Antibody changes at a loop-rich site on YoeB

An aspartate in a loop of the bacterial endoribonuclease YoeB stands out at this site, surrounded by residues from both chains of an antibody Fv. All structures here are computed, and effects on binding are judged by a model rather than measured.

YoeB sequence: MRKLSFHTEGRDDLMWWVEHDRRIAKKIRKLMEGALRDPFGGSGKPEPLKHRGPNRWSRRITGEHRPAYAVADEEITVVSARGHY

Starting antibody: VH: QVQLVQSGAEVKKPGASVKVSCKAFGYTFLNYGMHWVRQAPGQGLEWVGWISIKKGKTNYAQKFQGRVTMTRDTSISTAYMELSRLRSDDTAVYYCARFAFSPGTDDIWGQGTMVTVSS VL: DIQMTQSPSSVSASVGDRVTIACRASESIGNILNWYQQRPGKAPQLLIYAARYLESGVPSRFSGSGSGTDFTLTINSLQPEDFATYYCQQQFRFPRTFGGGTKLEIK

Folding the sequences together gives this model.
């Protein structure tokens, strides 16, 4: 199974949620665990970010916030977890 | 245009080694891994292994572990697969392939390299 | 390793027919399954990724379904160019593994 990795911004965003709203941090964790099994479907209405480069996707946490992630052969990398793309 | 171009056909004797090259054109080589897949005559597809172009990390199918080495040279956008201690059942077409997970035509396969192992 | 079992191994059909090809994984792979078409003497070509999404340029007569362990490729209204061998492949784990193939032949 692919590993879940974090770019600096994605990690900092996740830690921001841990400090400000742990419910959202838990949602991010669950969404990303779902993406490991189904990167292109499942919860959060995943959608491709075609204009952001290849293999980039987002999932919805709230109306305001959509985590972005990159899919590769060996890992899924969380690029950001606050705001929209 | 995006493509993968492989080295030409090889004829080898049992016990020899072969090194197949796969040159990438038209995309950022470092952004994708490279897979190798073979197909014996009249048979199905068999995954041989993978290399991370960025990191050089590899993963090989168990049956090839100890006999296959995958490398790359990023200065010339080329991946390599070397298979040693060849035997007749290694006779196959060997493909390189770049996989992608975006909408559109991002899955790219080389033309294949026939490797024939005969005494 | 995840074993991929394809059935049938071959099928004879006529232009205009509907054909269904099955693929089963030995453990759950989520939706991370591809379908490939291979014509004689050519490299495989991706038809469907993530179990159900058509690759660019693939005719709408191709469709994929399933999740977990059981997956299906369906070809509606076969055309002469569809007579080829079809493979499923899982990309959920290393090593990547292919099904044994289904040869689709003209009747």
């Amino acid at each position: 199974m692919r590993k879940l990795s974090f770019h600096t911004e994605g990690r900092d965003d996740l830690m921001w949620w841990v400090e400000h709203d742990r419910r959202i941090a838990k949602k991010i964790r669950k969404l990303m665990e779902g993406a490991l099994r189904d990167p292109f479907g499942g919860s959060g209405k995943p959608e491709p970010l075609k204009h952001r480069g290849p293999n980039r996707w987002s999932r919805r946490i709230t109306g305001e916030h959509r985590p972005a992630y990159a899919v590769a052969d060996e890992e899924i990398t969380v690029v950001s977890a606050r705001g929209h793309y | 245009q995006v493509q993968l171009v492989q080295s030409g056909a090889e004829v080898k004797k049992p016990g020899a080694s072969v090194k197949v090259s796969c040159k990438a054109f038209g995309y950022t080589f470092l952004n994708y891994g490279m897979h190798w897949v073979r197909q014996a005559p009249g048979q199905g597809l068999e995954w041989v292994g993978w290399i991370s172009i960025k990191k050089g990390k590899t993963n090989y199918a168990q049956k090839f572990q100890g006999r296959v080495t995958m490398t790359r040279d990023t200065s010339i956008s080329t991946a390599y697969m070397e298979l040693s201690r060849l035997r007749s059942d290694d006779t196959a077409v060997y493909y390189c392939a770049r996989f992608a997970f975006s909408p559109g035509t991002d899955d790219i396969w080389g033309q294949g390299t026939m490797v024939t192992v005969s005494s | 390793d995840i074993q991929m079992t394809q059935s049938p191994s071959s099928v004879s059909a006529s232009v205009g027919d509907r054909v269904t090809i099955a693929c089963r994984a030995s453990e759950s792979i989520g939706n991370i399954l591809n379908w490939y078409q291979q014509r004689p003497g050519k490299a495989p070509q991706l038809l469907i990724y993530a179990a159900r999404y058509l690759e660019s340029g693939v005719p709408s007569r191709f469709s994929g379904s399933g999740s977990g362990t059981d997956f299906t490729l369906t070809i509606n209204s076969l055309q002469p160019e569809d007579f080829a061998t079809y493979y499923c492949q899982q990309q959920f784990r290393f090593p990547r593994t292919f099904g044994g193939g289904t040869k689709l032949e003209i009747k």

Antibody residues are marked HC (heavy chain) or LC (light chain) and numbered sequentially along each chain. Unmarked residues, such as that aspartate, D73, belong to YoeB. Each mutant is built on and compared with the current lead, initially the starting antibody.

Q: What does HC F101N with LC F92L do?

A: HC F101 lies against F40, N55, V71, A72 and D73, while LC F92 contacts M1 and R37. The mutant is predicted to bind more weakly. Its placement on YoeB is uncertain, so lost aromatic packing is only a possible cause.

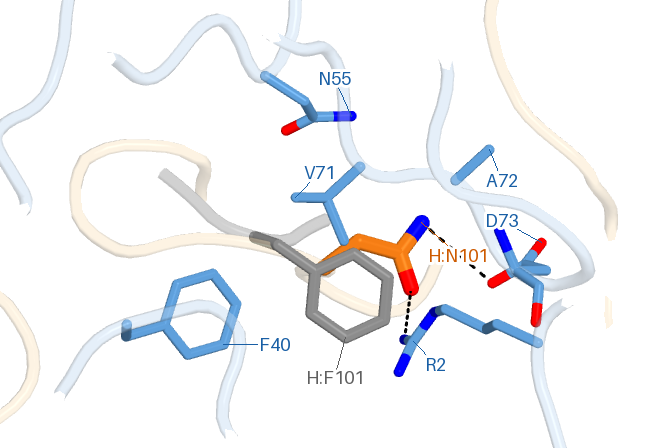
HC F101N, with the old side chain gray, the new one orange, and YoeB F40, N55, V71 and D73 blue. Here and below, any dashes link polar atoms that lie close in one sampled model; a bond that most other predictions lack is treated as absent in the text.

Q: How does HC A100V/F101R with LC I29V fare?

A: Besides the same phenylalanine, this replaces HC A100 and LC I29, which graze N55 and R37 respectively. Predicted binding is weaker. HC R101 forms a salt bridge with D73 but loses F40 and the backbone hydrogen bonds to N55 and W57, and neither valine makes steady contact. Charge pairing may be a poor substitute for a ring here.

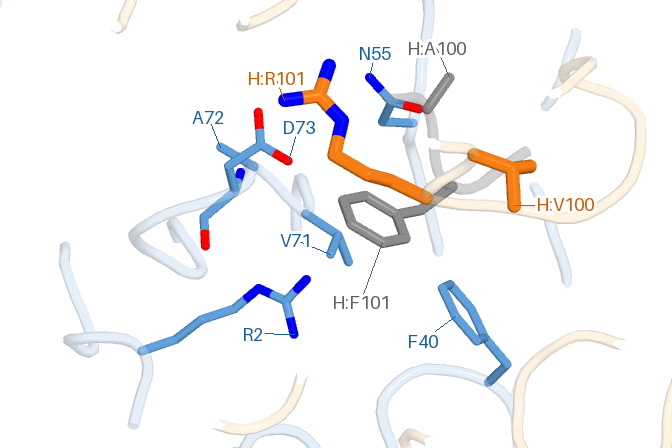
HC A100V/F101R with YoeB F40, N55, V71 and D73.

Q: What about HC F101Y with LC I29D/I32N?

A: HC F101 reaches from F40 to D73, LC I29 brushes R37, and LC I32 rests on R37 and P39. This mutant is predicted to bind more tightly and becomes the current lead. HC Y101 keeps the ring's contacts and adds a hydrogen bond to D73. LC N32 hydrogen-bonds to R2 and meets F40, while LC D29 has no stable partner. Adding polar bonds while retaining the ring probably helps, though no single change can be credited.

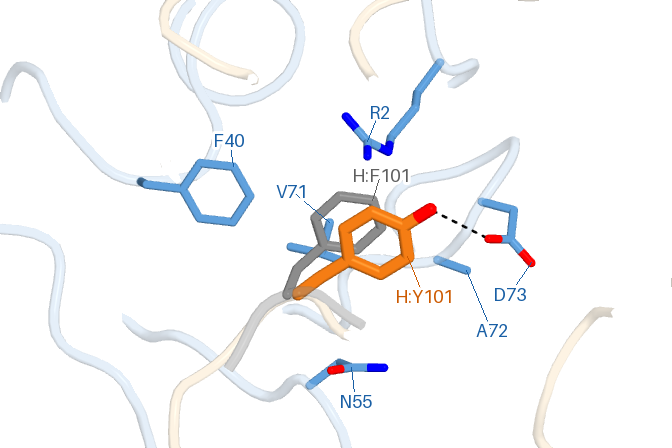
HC F101Y among YoeB F40, N55, V71 and D73.

Q: Does LC F92N alter anything?

A: This CDR-L3 ring lies against M1 and R37. Predicted binding is essentially unchanged, and the current lead stays. The asparagine only skims those residues, suggesting that the ring's packing contributes little.

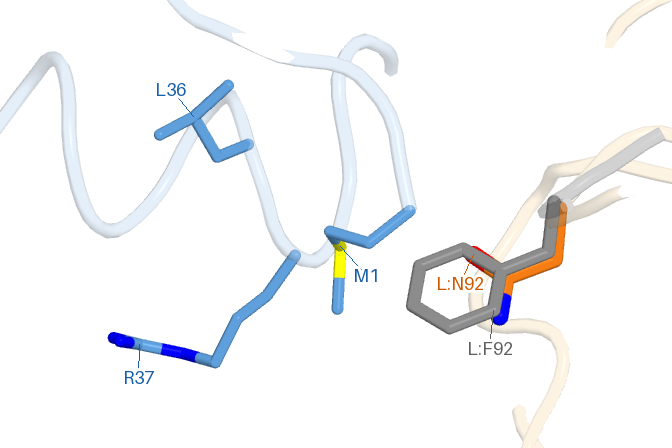
LC F92N near YoeB M1, L36 and R37.

Q: What follows from HC S102Y/T105S with LC R93Q?

A: HC S102 contacts N55 and W57, HC T105 hydrogen-bonds to N55, and LC R93 hardly reaches M1. The model predicts weaker binding. The tyrosine lies against P54, N55 and W57, but the hydrogen bonds from both HC positions to N55 disappear. Extra bulk seems not to repay their loss.

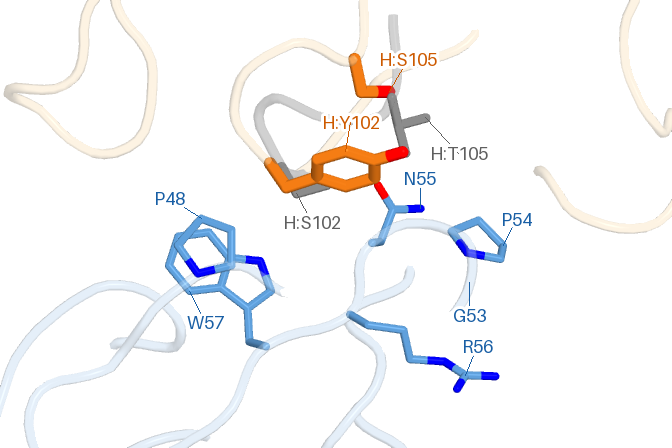
HC S102Y/T105S beside YoeB P54, N55 and W57.

Q: And HC S102G?

A: The serine, in CDR-H3, touches N55 and W57 and bonds to N55 through its backbone. The glycine mutant is predicted to bind more tightly, making it the current lead. That backbone bond survives, and neighboring HC P103 gains contact with L49 and a backbone-to-backbone bond with N55, although HC T105 loses its bonds to N55. Glycine's small size and flexibility probably let the loop settle closer.

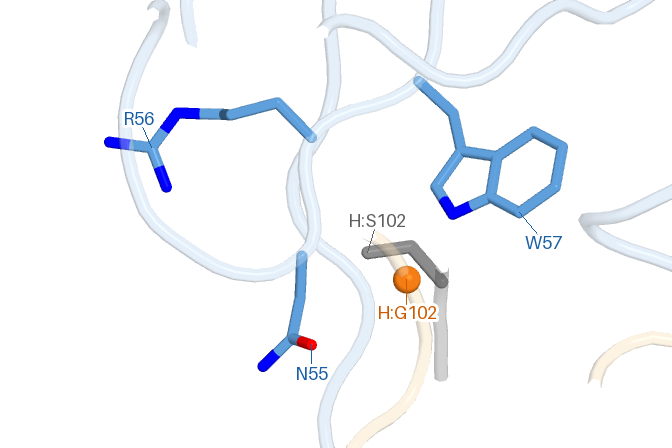
HC S102G beside YoeB N55, R56 and W57.

Q: What is the effect of HC G102T/T105V?

A: HC G102 bonds to N55 through its backbone, and HC T105 now rests on P54. The mutant is expected to bind far more weakly. HC T102 makes its own hydrogen bonds to N55, but HC P103 loses L49 and its N55 bond, and the valine has no lasting contact. A branched side chain may disturb the loop's fit, though either change could contribute.

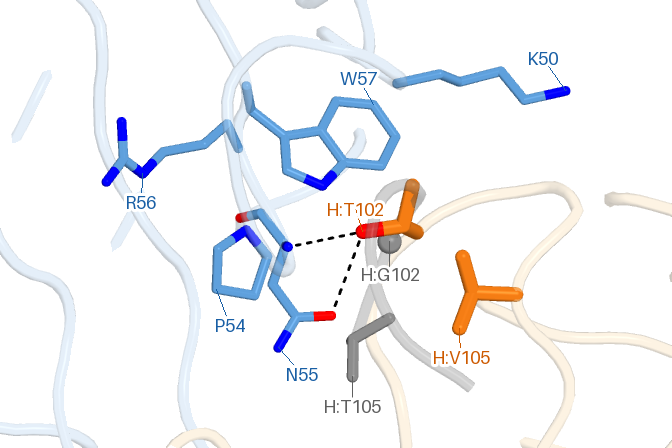
HC G102T/T105V with YoeB P54, N55 and W57.

Q: How does HC G33P with LC F92Y compare?

A: The backbone of HC G33, in CDR-H1, hydrogen-bonds to D73, while LC F92 now only grazes M1, R2 and R37. Modelled binding is much weaker. The tyrosine stays peripheral, and the proline touches D73 without the bond. Proline has no backbone NH to donate, making it the likelier cause.

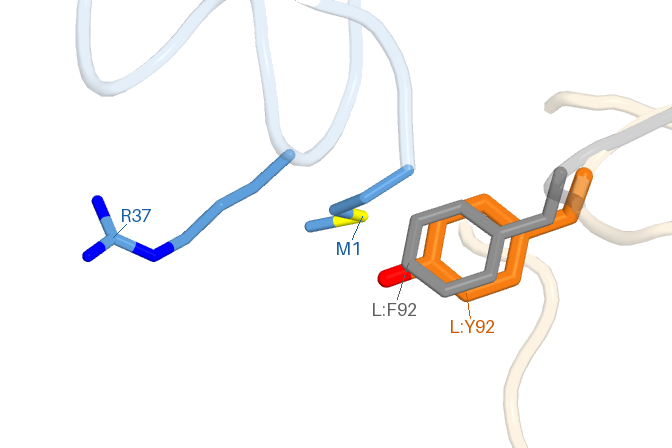
LC F92Y near YoeB M1 and R37.

Q: What happens with HC K57R/T105D and LC N32D?

A: HC K57 pairs with E74 near K3, HC T105 touches P54, and LC N32 bonds to R2 beside F40. The combination is predicted to bind more weakly. Yet HC R57 keeps the E74 salt bridge, HC D105 bonds to N55, and LC D32 forms a salt bridge with R2. HC Y101 loses its F40 contact, but the contacts offer no clear explanation.

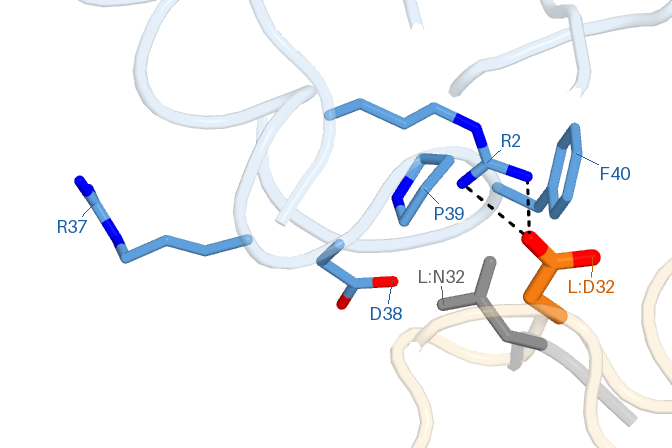
LC N32D with YoeB R2, P39 and F40.

Q: Where does HC Y101W with LC N32L come out?

A: Both original residues touch F40, with the tyrosine hydrogen-bonding to D73 and the asparagine to R2. Predicted binding weakens sharply. Both bonds vanish: the tryptophan meets R2 instead of A72 and D73, and the leucine lies on P39 and F40. HC P103 also loses L49, K50 and its N55 bond, so the larger ring may displace the loop.

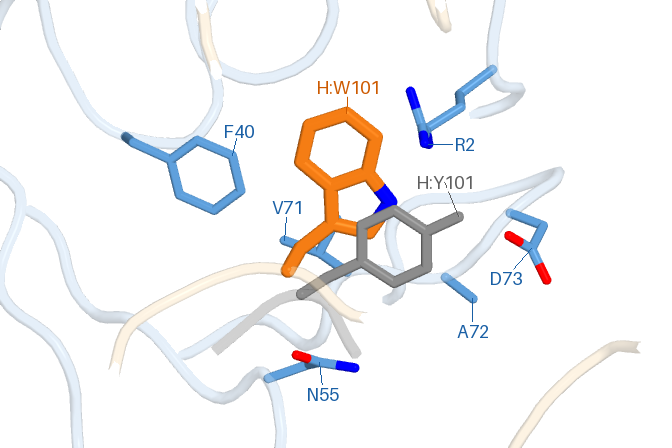
HC Y101W among YoeB R2, F40, N55 and D73.

Q: What does HC W50K do alone?

A: This CDR-H2 tryptophan lies against D73 and E74 and hydrogen-bonds to D73. With lysine, the antibody is predicted to bind more weakly. Salt bridges form with both acids, but HC G33 loses its bond to D73. The rigid ring probably positions this YoeB loop better than a flexible charged chain does.

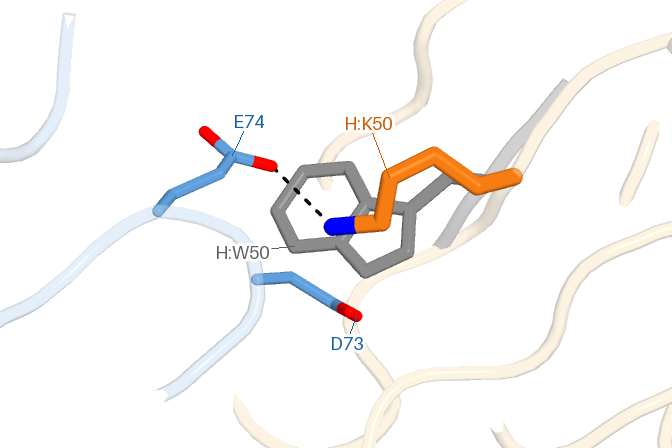
HC W50K beside YoeB D73 and E74.

Q: What comes of HC Y32F/G33D/P103A?

A: HC Y32 skims P54 and N55, HC G33 bonds to D73, and HC P103 sits against P48, L49 and K50. Much weaker binding is predicted. HC F32 touches P54, but HC D33 puts a negative charge beside D73, and HC A103 retains only K50. Repulsion and lost packing plausibly add up.

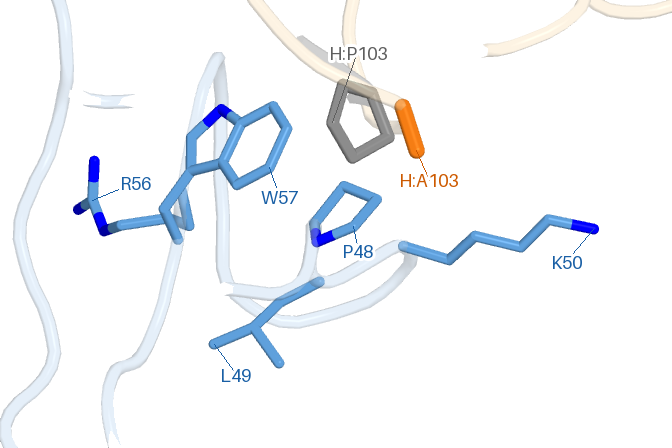
HC P103A with YoeB P48, L49 and K50.

Q: How about HC G33L with LC F92M?

A: The glycine supplies a backbone bond to D73, and the phenylalanine lightly touches M1, R2 and R37. This mutant is expected to bind more weakly. The methionine just brushes R37. The leucine contacts D73 without the bond, and HC W50 loses its hold on D73, which suggests crowding.

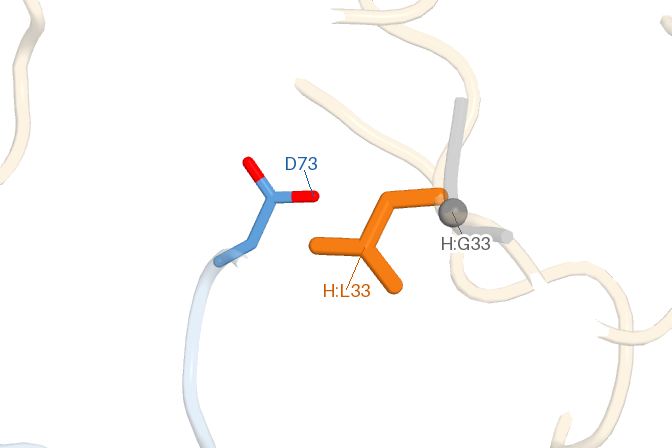
HC G33L next to YoeB D73.

Q: What does HC K57R/P103E bring?

A: HC K57 forms a salt bridge with E74, and HC P103 covers P48, L49 and K50. Computed binding is weaker. The arginine preserves the bridge, while the glutamate keeps the backbone bond to N55 but loses L49. Proline's shape may matter, although the arginine's effect is never tested alone.

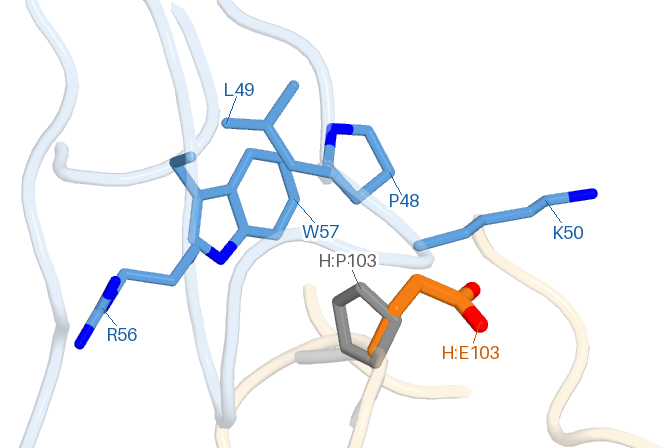
HC P103E with YoeB P48, L49 and K50.

Q: How does HC G33Y/P103T with LC N31I turn out?

A: HC G33 bonds to D73, HC P103 lies along P48 to K50, and LC N31 hydrogen-bonds to D38 and touches F40. The mutant is predicted to bind far more weakly. No reliable arrangement of the complex emerges, so the new contacts are unknown. Disturbing several anchors together is a plausible reason.

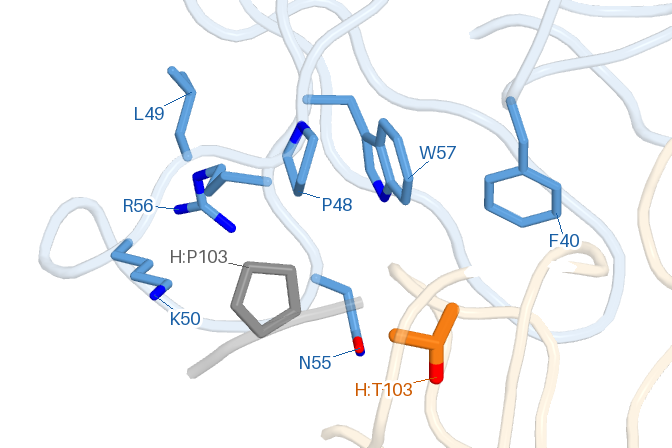
HC P103T, laid onto the current lead's pose, with YoeB P48, L49, K50 and N55.

Q: What results from HC S52N with LC Q91N?

A: HC S52 has no consistent contact with YoeB, and LC Q91 bonds to R2 through its backbone. The pair is predicted to bind more tightly and is carried forward as the current lead. HC N52 gains a hydrogen bond to E74, while LC N91 preserves the R2 bond. The new bond is a likely contributor, but the changes are not tested separately.

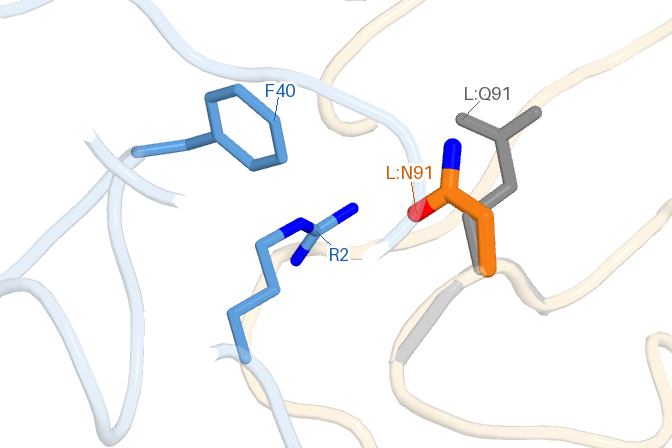
LC Q91N near YoeB R2 and F40.

Q: What does HC G102S with LC N32A do?

A: The glycine's backbone bonds to N55, and the asparagine bonds to R2 while touching F40. The prediction is for weaker binding. The alanine keeps F40 but cannot make the R2 bond. The serine adds contacts with N55 and W57, yet HC P103 again loses L49 and its N55 bond, consistent with the loop fitting best with glycine.

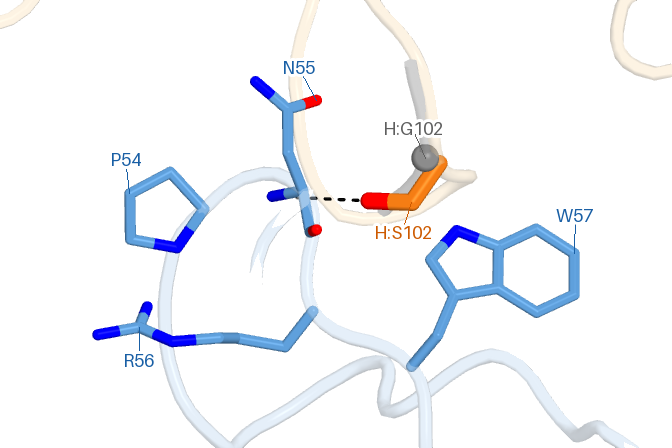
HC G102S beside YoeB P54, N55 and W57.

The best design overall carries HC S52N/F101Y/S102G and LC I29D/I32N/Q91N. It is predicted to bind far more tightly than the starting antibody, with a confidently modelled interface.

Final sequence: VH: QVQLVQSGAEVKKPGASVKVSCKAFGYTFLNYGMHWVRQAPGQGLEWVGWINIKKGKTNYAQKFQGRVTMTRDTSISTAYMELSRLRSDDTAVYYCARFAYGPGTDDIWGQGTMVTVSS VL: DIQMTQSPSSVSASVGDRVTIACRASESDGNNLNWYQQRPGKAPQLLIYAARYLESGVPSRFSGSGSGTDFTLTINSLQPEDFATYYCQQNFRFPRTFGGGTKLEIK

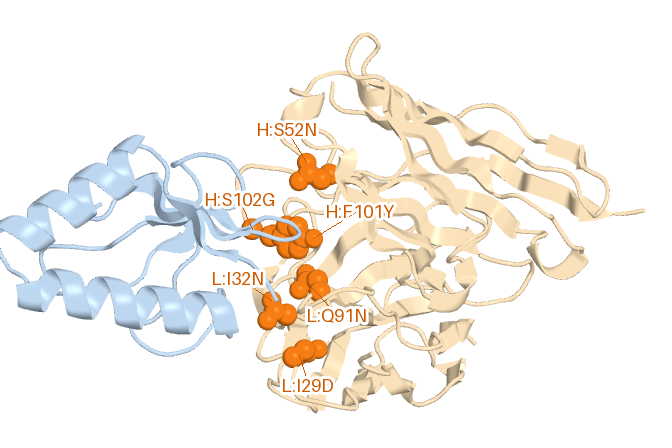
The final complex, with YoeB pale blue, the antibody pale orange, and side chains that differ from the start as orange spheres.

The predictions favor a binder that surrounds D73 with hydrogen bonds and rings: glycine at HC 33, tryptophan at HC 50 and tyrosine at HC 101, alongside the untested HC H35. Next door, E74 is met by HC N52 and HC K57. Along P48 to N55, they favor glycine at HC 102 followed by proline, which lets the backbone engage N55. On the light chain, asparagines at 31, 32 and 91 supply bonds to D38 and R2, though their individual worth is unresolved, while LC 92 tolerates asparagine in place of its ring.

The predictions argue against replacing either glycine, or trading the rings at HC 50 and HC 101 for positive charges merely because D73 is acidic. Mutants with tryptophan at HC 101 or without proline at HC 103 also fare poorly, always alongside other changes. Overall, close fit and preserved backbone hydrogen bonds appear to serve modelled binding better than added bulk or salt bridges.